# A minibinder against an acidic face of a Sel1 repeat protein

The site on this Sel1 repeat family protein from Pseudomonas mixes two kinds of chemistry. Aspartates and glutamates are scattered over its helices and loops, with aromatic and aliphatic patches between them. A binder has to cover the nonpolar surface while compensating the polar groups it takes away from water. Every verdict on binding here comes from a calculation on a predicted structure, so neither structures nor outcomes are measured.

Target sequence: MDDDVIIAKAQELLDSGSAREAHLLIQPLLNASQPDALFLYSTYSVDRNESNEEFERRSIALLTKASTLGHAGATFVLTGYYDSGDMVLMDKPYVAQLCKRAADGGHITAKLIHGLDLFYGANGIRQEKAMGRRLVEEAAQDGVDGALERLQELDSR

Starting minibinder, 91 residues: GVFYEVVTVPEYDDGTVKVKLLLNLTADEQEKLTEEGVVEKKLKEIKPVKSSRVSILDPGFVILIFVFEGELKDTKDVVDEVIKGVNEIVA

Co-folded model of the target and the binder:
Amino acid sequence: MDDDVIIAKAQELLDSGSAREAHLLIQPLLNASQPDALFLYSTYSVDRNESNEEFERRSIALLTKASTLGHAGATFVLTGYYDSGDMVLMDKPYVAQLCKRAADGGHITAKLIHGLDLFYGANGIRQEKAMGRRLVEEAAQDGVDGALERLQELDSR
Amino acid sequence: GVFYEVVTVPEYDDGTVKVKLLLNLTADEQEKLTEEGVVEKKLKEIKPVKSSRVSILDPGFVILIFVFEGELKDTKDVVDEVIKGVNEIVA
Repeated sequence: MDDDVIIAKAQELLDSGSAREAHLLIQPLLNASQPDALFLYSTYSVDRNESNEEFERRSIALLTKASTLGHAGATFVLTGYYDSGDMVLMDKPYVAQLCKRAADGGHITAKLIHGLDLFYGANGIRQEKAMGRRLVEEAAQDGVDGALERLQELDSR
Repeated sequence: GVFYEVVTVPEYDDGTVKVKLLLNLTADEQEKLTEEGVVEKKLKEIKPVKSSRVSILDPGFVILIFVFEGELKDTKDVVDEVIKGVNEIVA
């Protein structure tokens, strides 16, 4: 069975509250360190002995592994952890780096944010207005909510 | 209404779910929403919500973190209520 089909089914099971069944379904993919499965397992717990802190630390570990394997969604989720200092030491320069990696990996919201970082020279990113505008335009073309409004704002400057 | 995206939805084994929302805000909306204590006070009015806070990711991009009592399947409904509260703050 195609990995994408298995992941989609597992997501449906999670959405309906059947986390244990979803977990069993993706077990072979987890054993193989399949990045989408690692990302999915970062979102739920099936171990009654796992505390909230243990769960969230496992989630961060899984997101980090998936990100190292090139998973753009996991990379983008890590930006929230390092930006807020939730469970990790806050690291704003690393957030900008993670956002660039997620954008390079095709994460469309990360394109918008990284594009704005480039346009304004924010968060330790060297200013590159033309490249920044291009990424914001691509995000708008990809349908990212608010991207068109941001593009119009850049054009007024 | 504000533009938003759900970033992560981990479910805890104690009957709670932690949600991170990325909000894409105007400068005025960001100023109103990030005023100390405003989000926490407002979202406390939403029955399943137990805690919340905000972090500024980038100018105009705010991470809203909240925890609610419920299951993963309840997330969409709770997010809808939270966004209503956000819209009231920034109006």

The binder meets the target with four strands and their adjoining loops. Each step swaps one or two binder residues in the incumbent, the best design so far, and is judged against it.

## 1. Serine in place of Asp14

With serine in place of Asp14, the calculation shows no real preference, and the starting design stays. The aspartate sits in a binder loop and hydrogen bonds to the target's Asn52, whereas the shorter serine finds no lasting partner. The binder's Ser55 also loses its bond to the backbone of target Asp83. Neither bond appears essential.

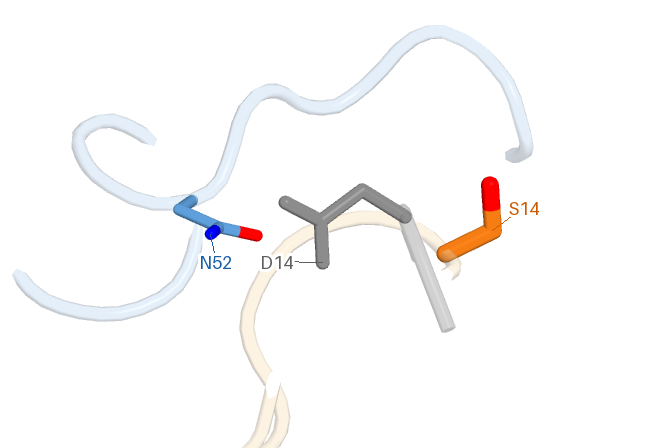
Serine in place of Asp14 near target Asn52, with the old side chain gray, the new one orange and the target's residues blue. These views use one predicted model apiece and draw its polar contacts as dashes; only those that persist from model to model count as bonds in the text.

## 2. Leucine in place of Tyr12, arginine in place of Ser55

Leucine in place of Tyr12, together with arginine in place of Ser55, is strongly disfavored. In the incumbent, the loop tyrosine lies against the target's Asn52, Phe55 and Glu56 and hydrogen bonds to that glutamate. The serine, on the third strand, bonds to target Asp83 and rests against Ser84.

The variant cannot be placed reliably on the target, so its contacts are unknown. Leucine lacks the ring and hydroxyl, and arginine may be too bulky despite its complementary charge, but either swap could be responsible.

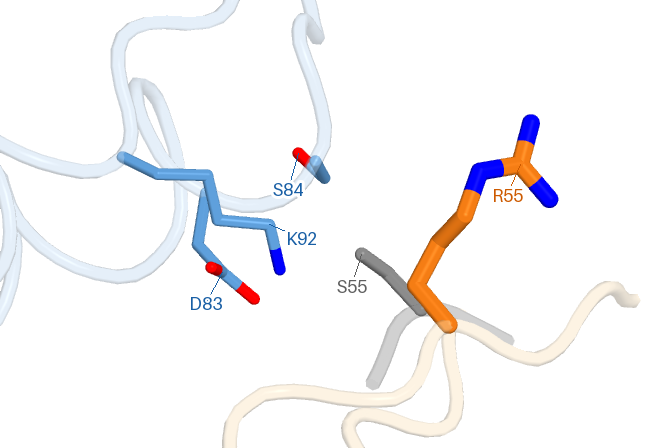
Arginine in place of Ser55, with target Asp83, Ser84 and Lys92.

## 3. Lysine in place of Tyr12, aspartate in place of Gly60

Pairing lysine in place of Tyr12 with aspartate in place of Gly60 is disfavored by the calculation, and leaves the binding geometry uncertain. Lysine might suit the target's Glu56, but it cannot reproduce aromatic packing. The glycine, in another loop, bonds through its backbone to target Arg150, and a side chain there could restrict the loop's shape. The two effects cannot be separated.

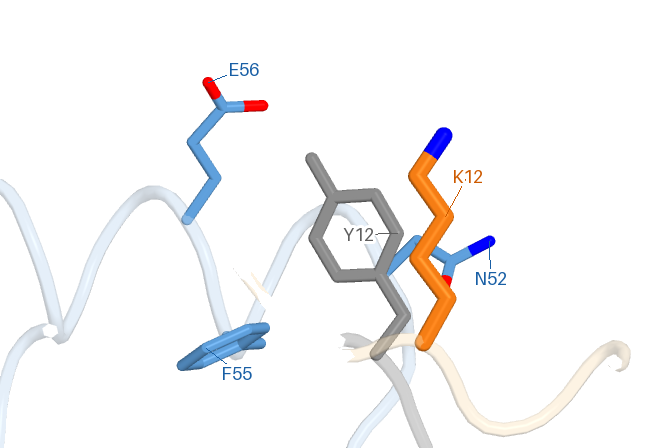
Lysine in place of Tyr12, with target Asn52, Phe55 and Glu56.

## 4. Tryptophan in place of Phe61

Tryptophan in place of Phe61 is disfavored. The phenylalanine projects from the fourth strand onto the target's Leu112, Ile113, Leu116 and Arg150, a largely hydrophobic patch. There is no trustworthy placement for the variant, but this swap is made alone, so the loss belongs to it. Probably the larger indole fits poorly where a phenyl ring sits comfortably.

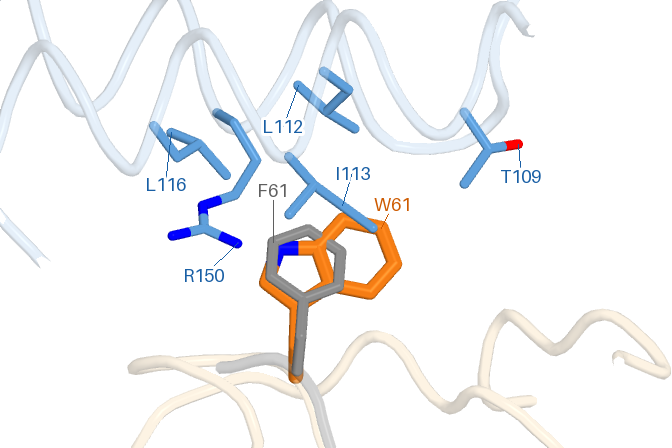
Tryptophan in place of Phe61, with target Leu112, Ile113, Leu116 and Arg150.

## 5. Lysine in place of Tyr12, threonine in place of Asn24

Lysine in place of Tyr12 now comes with threonine in place of Asn24, and the calculation disfavors the pair. The asparagine, on the second strand, bonds to the target's Arg150 and the backbone of Asp145, which a shorter, branched threonine may not reach. The modelled complex is too uncertain to check this. Every variant lacking the binder's Tyr12 has fallen behind, which suggests that it matters, although a second swap accompanies each loss.

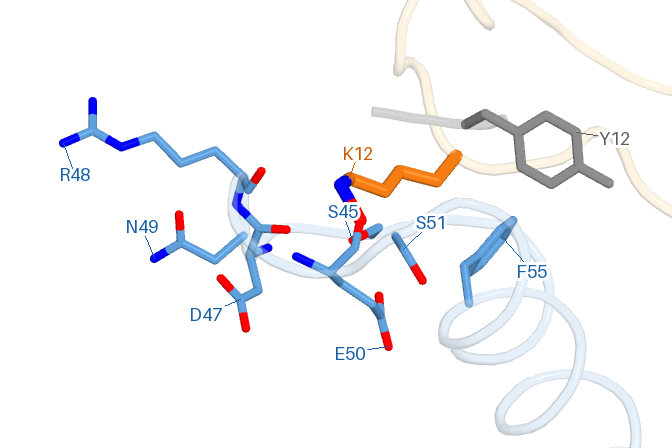
Lysine in place of Tyr12, with target Ser45, Asp47 through Ser51, and Phe55.

## 6. Arginine in place of Phe3, lysine in place of Glu11

Arginine in place of Phe3, combined with lysine in place of Glu11, is strongly favored and becomes the incumbent. On the first strand, the phenylalanine lies against the target's Asp145, Gly146 and Glu149 with nothing to offer their charges. Arginine keeps the packing on Asp145 and Gly146 and forms salt bridges to both carboxylates. In the binder's loop, Glu11 only grazes target Thr43 and Phe55, while the lysine makes a main-chain hydrogen bond to the backbone of Thr43.

The effects spread. The binder's Pro10 gains contact with target Thr43, its Asp13 with Ser45 and its Leu57 with Phe76. Meanwhile binder Lys18 loses its salt bridge to target Asp86, and binder Lys20 loses its bridge to Glu56 and its packing on Tyr81. Both swaps make the binder more positive, which plausibly suits this acidic surface, but neither can take the credit alone.

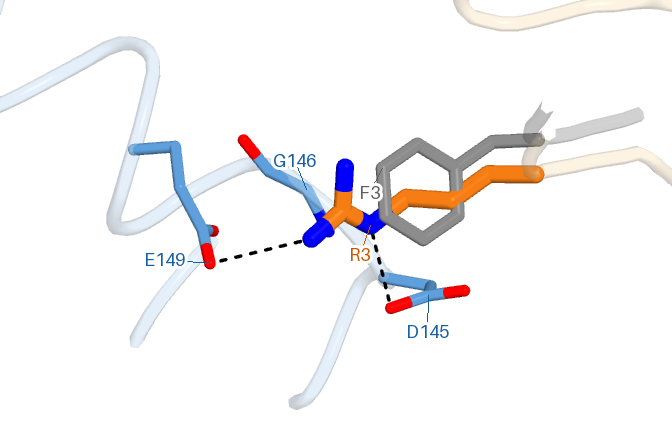
Arginine in place of Phe3, with target Asp145, Gly146 and Glu149.

## 7. Histidine in place of Asp13

Histidine in place of Asp13 is neither favored nor disfavored, and is not kept. Like the aspartate, it hydrogen bonds from the binder's loop to target Ser45. It also lies along the target loop from Ser45 to Arg48 and bonds to the backbone of Asp47 and Arg48. These richer contacts do not explain the flat result.

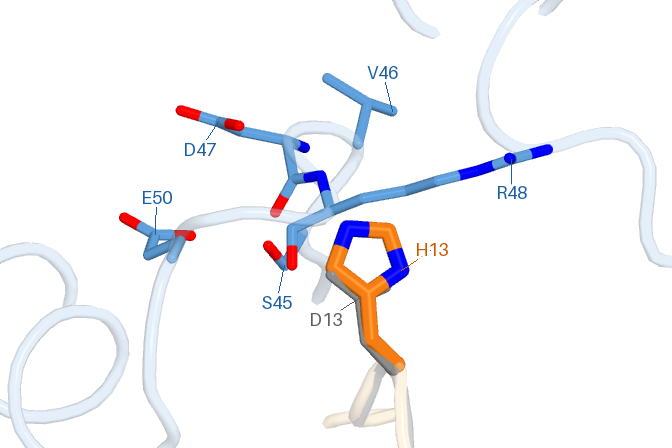
Histidine in place of Asp13, with target Ser45, Val46, Asp47 and Arg48.

## 8. Asparagine in place of Asp13

Asparagine in place of Asp13 is favored by the calculation and carried forward. The bond to target Ser45 survives, and new ones reach the backbone of Asp47 and Glu50. Elsewhere, binder Leu22 meets target Thr109.

An amide is about the size of the carboxylate but can donate hydrogen bonds, and it brings no negative charge to this acidic loop. Since histidine also removes the charge without benefit, the advantage probably depends on asparagine's compact shape and bonding geometry.

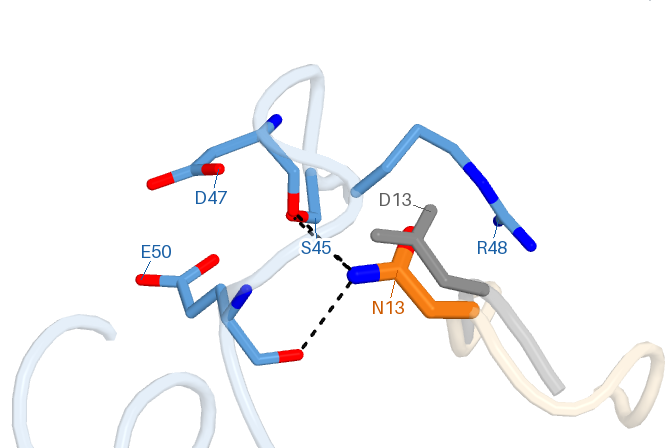
Asparagine in place of Asp13, with target Ser45, Asp47, Arg48 and Glu50.

## 9. Methionine in place of Lys20

Putting methionine in place of Lys20 is favored, giving a new incumbent. By now this second-strand lysine has none of its original salt bridges and only hydrogen bonds to target Tyr81. Methionine instead settles against Gly80 and Tyr81. A flexible, uncharged chain likely covers that surface without the cost of partly burying an ammonium group.

Neighboring contacts shift too. Among the changes, binder Tyr12 gains packing on target Glu56 and binder Lys18 on Asp86, while binder Arg53 trades a salt bridge with Asp86 for a bond to the backbone of Ser84.

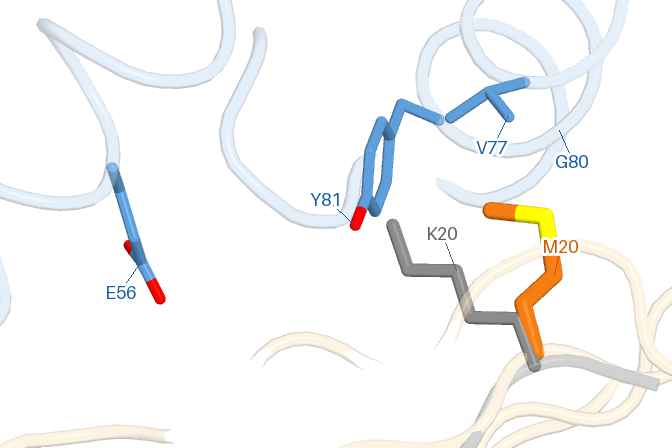
Methionine in place of Lys20, with target Glu56, Val77, Gly80 and Tyr81.

## 10. Phenylalanine in place of Leu57

Phenylalanine in place of Leu57 comes out level, so leucine stays. From the third strand, the leucine touches target Asp83 and bonds to it through the binder's backbone. The ring reaches further, adding the target's Thr79, Val95 and Ile113, but the hydrogen bond disappears. The gain and loss may cancel.

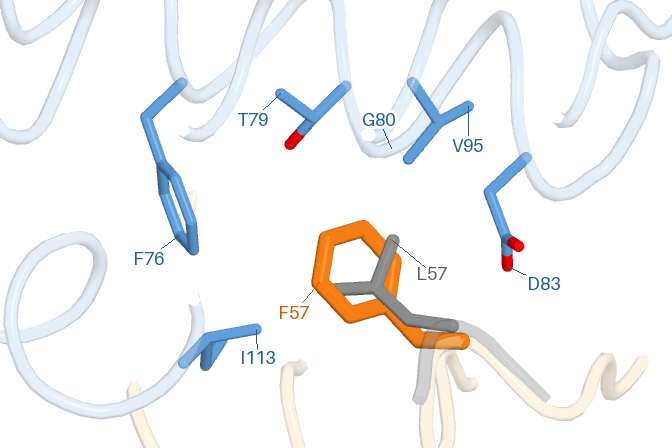
Phenylalanine in place of Leu57, with target Thr79, Asp83, Val95 and Ile113.

## 11. Isoleucine in place of Leu22

Isoleucine in place of Leu22 leaves the calculation indifferent and the incumbent unchanged. Both isomers reach from the second strand to target Phe76, as one might expect of so conservative a swap. Binder Glu5 loses its packing against target Thr109 at no evident cost.

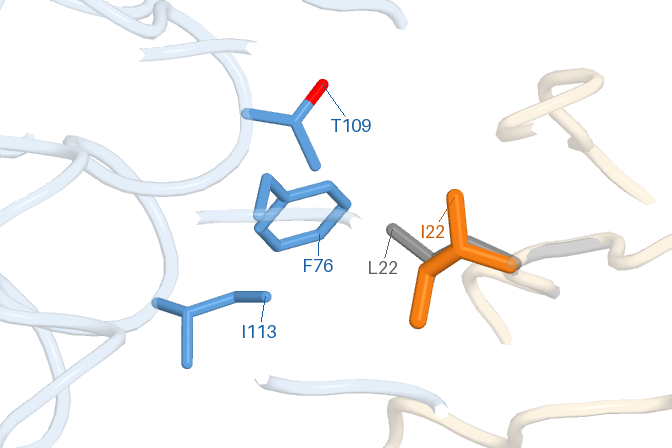
Isoleucine in place of Leu22, with target Phe76, Thr109 and Ile113.

## 12. Glycine in place of Leu22

Glycine in place of Leu22 also roughly ties with the incumbent and is set aside. Removing the side chain ends the contact with target Phe76, and nothing replaces it. That contact therefore seems to add little to predicted binding, although glycine is generally a poor choice for the stability of a strand.

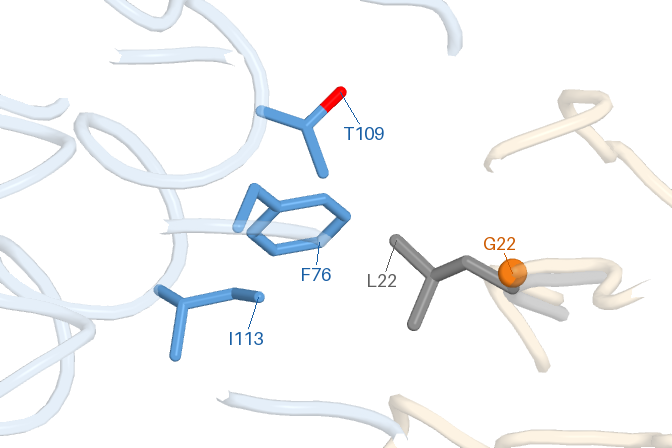
Glycine in place of Leu22, with target Phe76, Thr109 and Ile113.

## 13. Valine in place of Ile63

For valine in place of Ile63, the calculation has no clear preference, and isoleucine remains. Either side chain on the fourth strand covers target Gly80, so the extra carbon appears unnecessary.

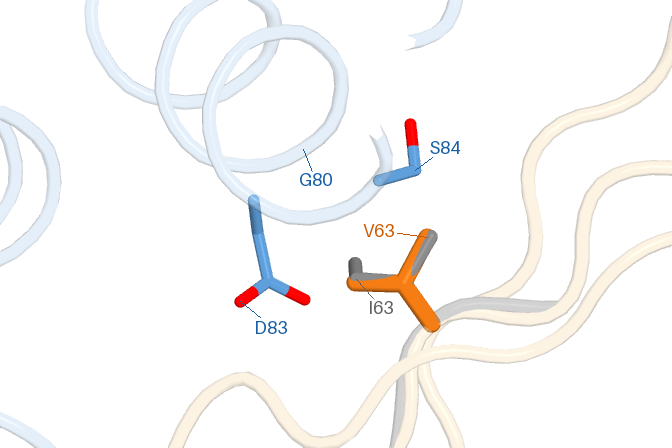
Valine in place of Ile63, with target Gly80, Asp83 and Ser84.

## 14. Alanine in place of Pro10, serine in place of Asp58

Alanine in place of Pro10, with serine in place of Asp58, is neither favored nor disfavored, and the incumbent holds. Alanine preserves the loop's contacts with target Thr43 and Phe55. The third-strand aspartate touches target Ile113 and bonds to Asn123, but sits near the like charge of Asp117. Serine gives up that packing and bonds to both Asp117 and Asn123. The chemistry looks more comfortable, but any benefit is either small or offset by losing the proline.

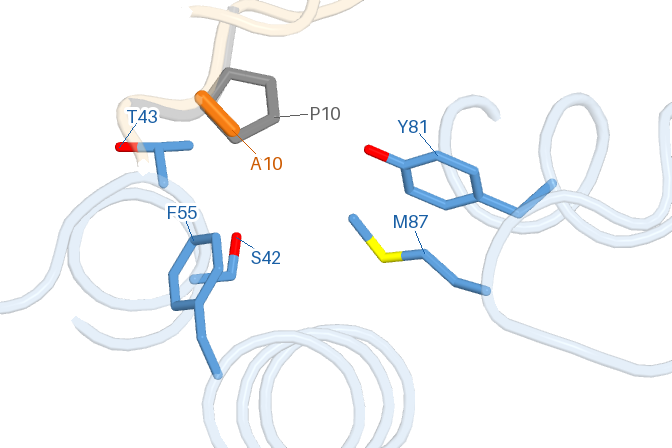
Alanine in place of Pro10, with target Ser42, Thr43 and Phe55.

## 15. Valine in place of Asp14, glutamine in place of Asp58

Combining valine in place of Asp14 with glutamine in place of Asp58 makes no appreciable difference, and neither is kept. Valine only brushes target Asn52, where the aspartate makes a hydrogen bond. Glutamine stays against target Ile113 and bonds to Asp117 instead of Asn123. Again, relieving the apparent repulsion brings no net gain in a paired swap.

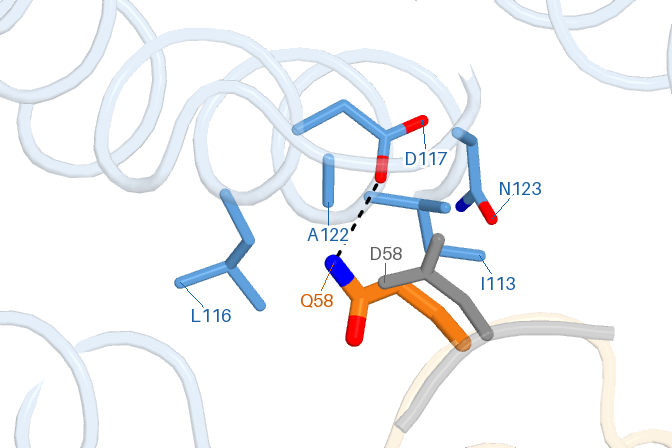
Glutamine in place of Asp58, with target Ile113, Asp117 and Asn123.

## 16. Tyrosine in place of Asn24

Tyrosine in place of Asn24 is about even in the calculation, and the incumbent stays. Bonds to the target's Arg150 and Asp145 backbone give way to packing and a hydrogen bond at Thr109. Among other shifts, the backbone of binder Pro59 picks up target Arg150, while binder Arg3 loses its salt bridge to Glu149. This looks like an exchange of comparable interactions.

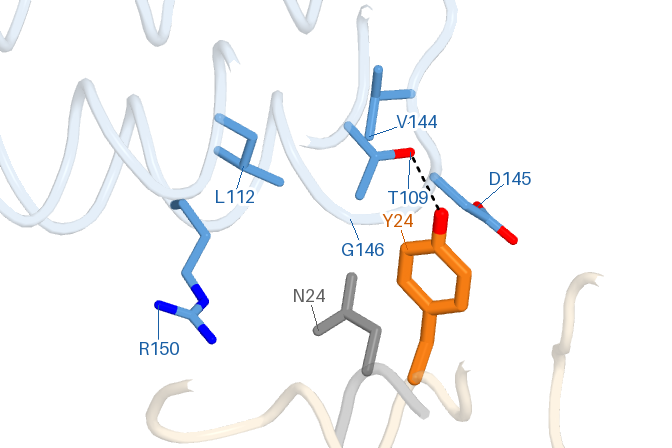
Tyrosine in place of Asn24, with target Thr109, Asp145 and Arg150.

## What the target wants

The best design is the incumbent from step 9, which carries Arg3, Lys11, Asn13 and Met20 and is strongly favored over the start by the calculation.

Final sequence: GVRYEVVTVPKYNDGTVKVMLLLNLTADEQEKLTEEGVVEKKLKEIKPVKSSRVSILDPGFVILIFVFEGELKDTKDVVDEVIKGVNEIVA

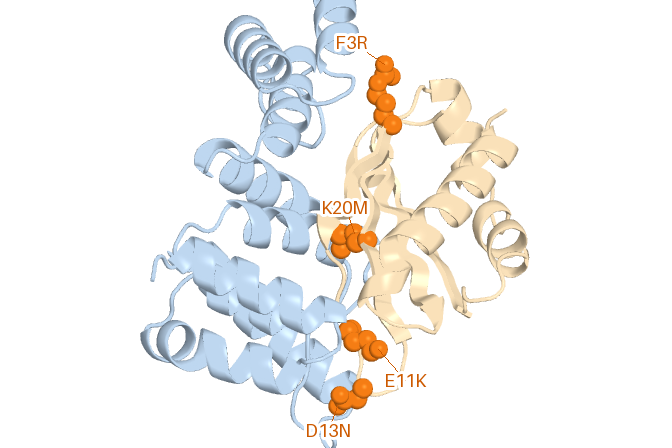
The final complex, with the target pale blue, the binder pale orange and the side chains that differ from the start as orange spheres.

The predictions favor a binder that matches each patch locally. Arginine at position 3, facing the target's Asp145 and Glu149, is favored together with lysine at 11. Position 13 does best with a compact amide that bonds to the target's loop backbone, and position 20 with a nonpolar methionine against target Gly80 and Tyr81.

They also favor keeping the binder's Phe61 on the hydrophobic patch around target Ile113 and, on the weaker evidence of paired swaps, the binder's Tyr12 against target Phe55 and Glu56. Tryptophan at 61 is best avoided, and arginine at 55, aspartate at 60 and threonine at 24 remain suspect. Binder positions 10, 14, 22, 57, 58 and 63 tolerate the swaps tried, and simply adding contacts does not reliably improve predicted binding.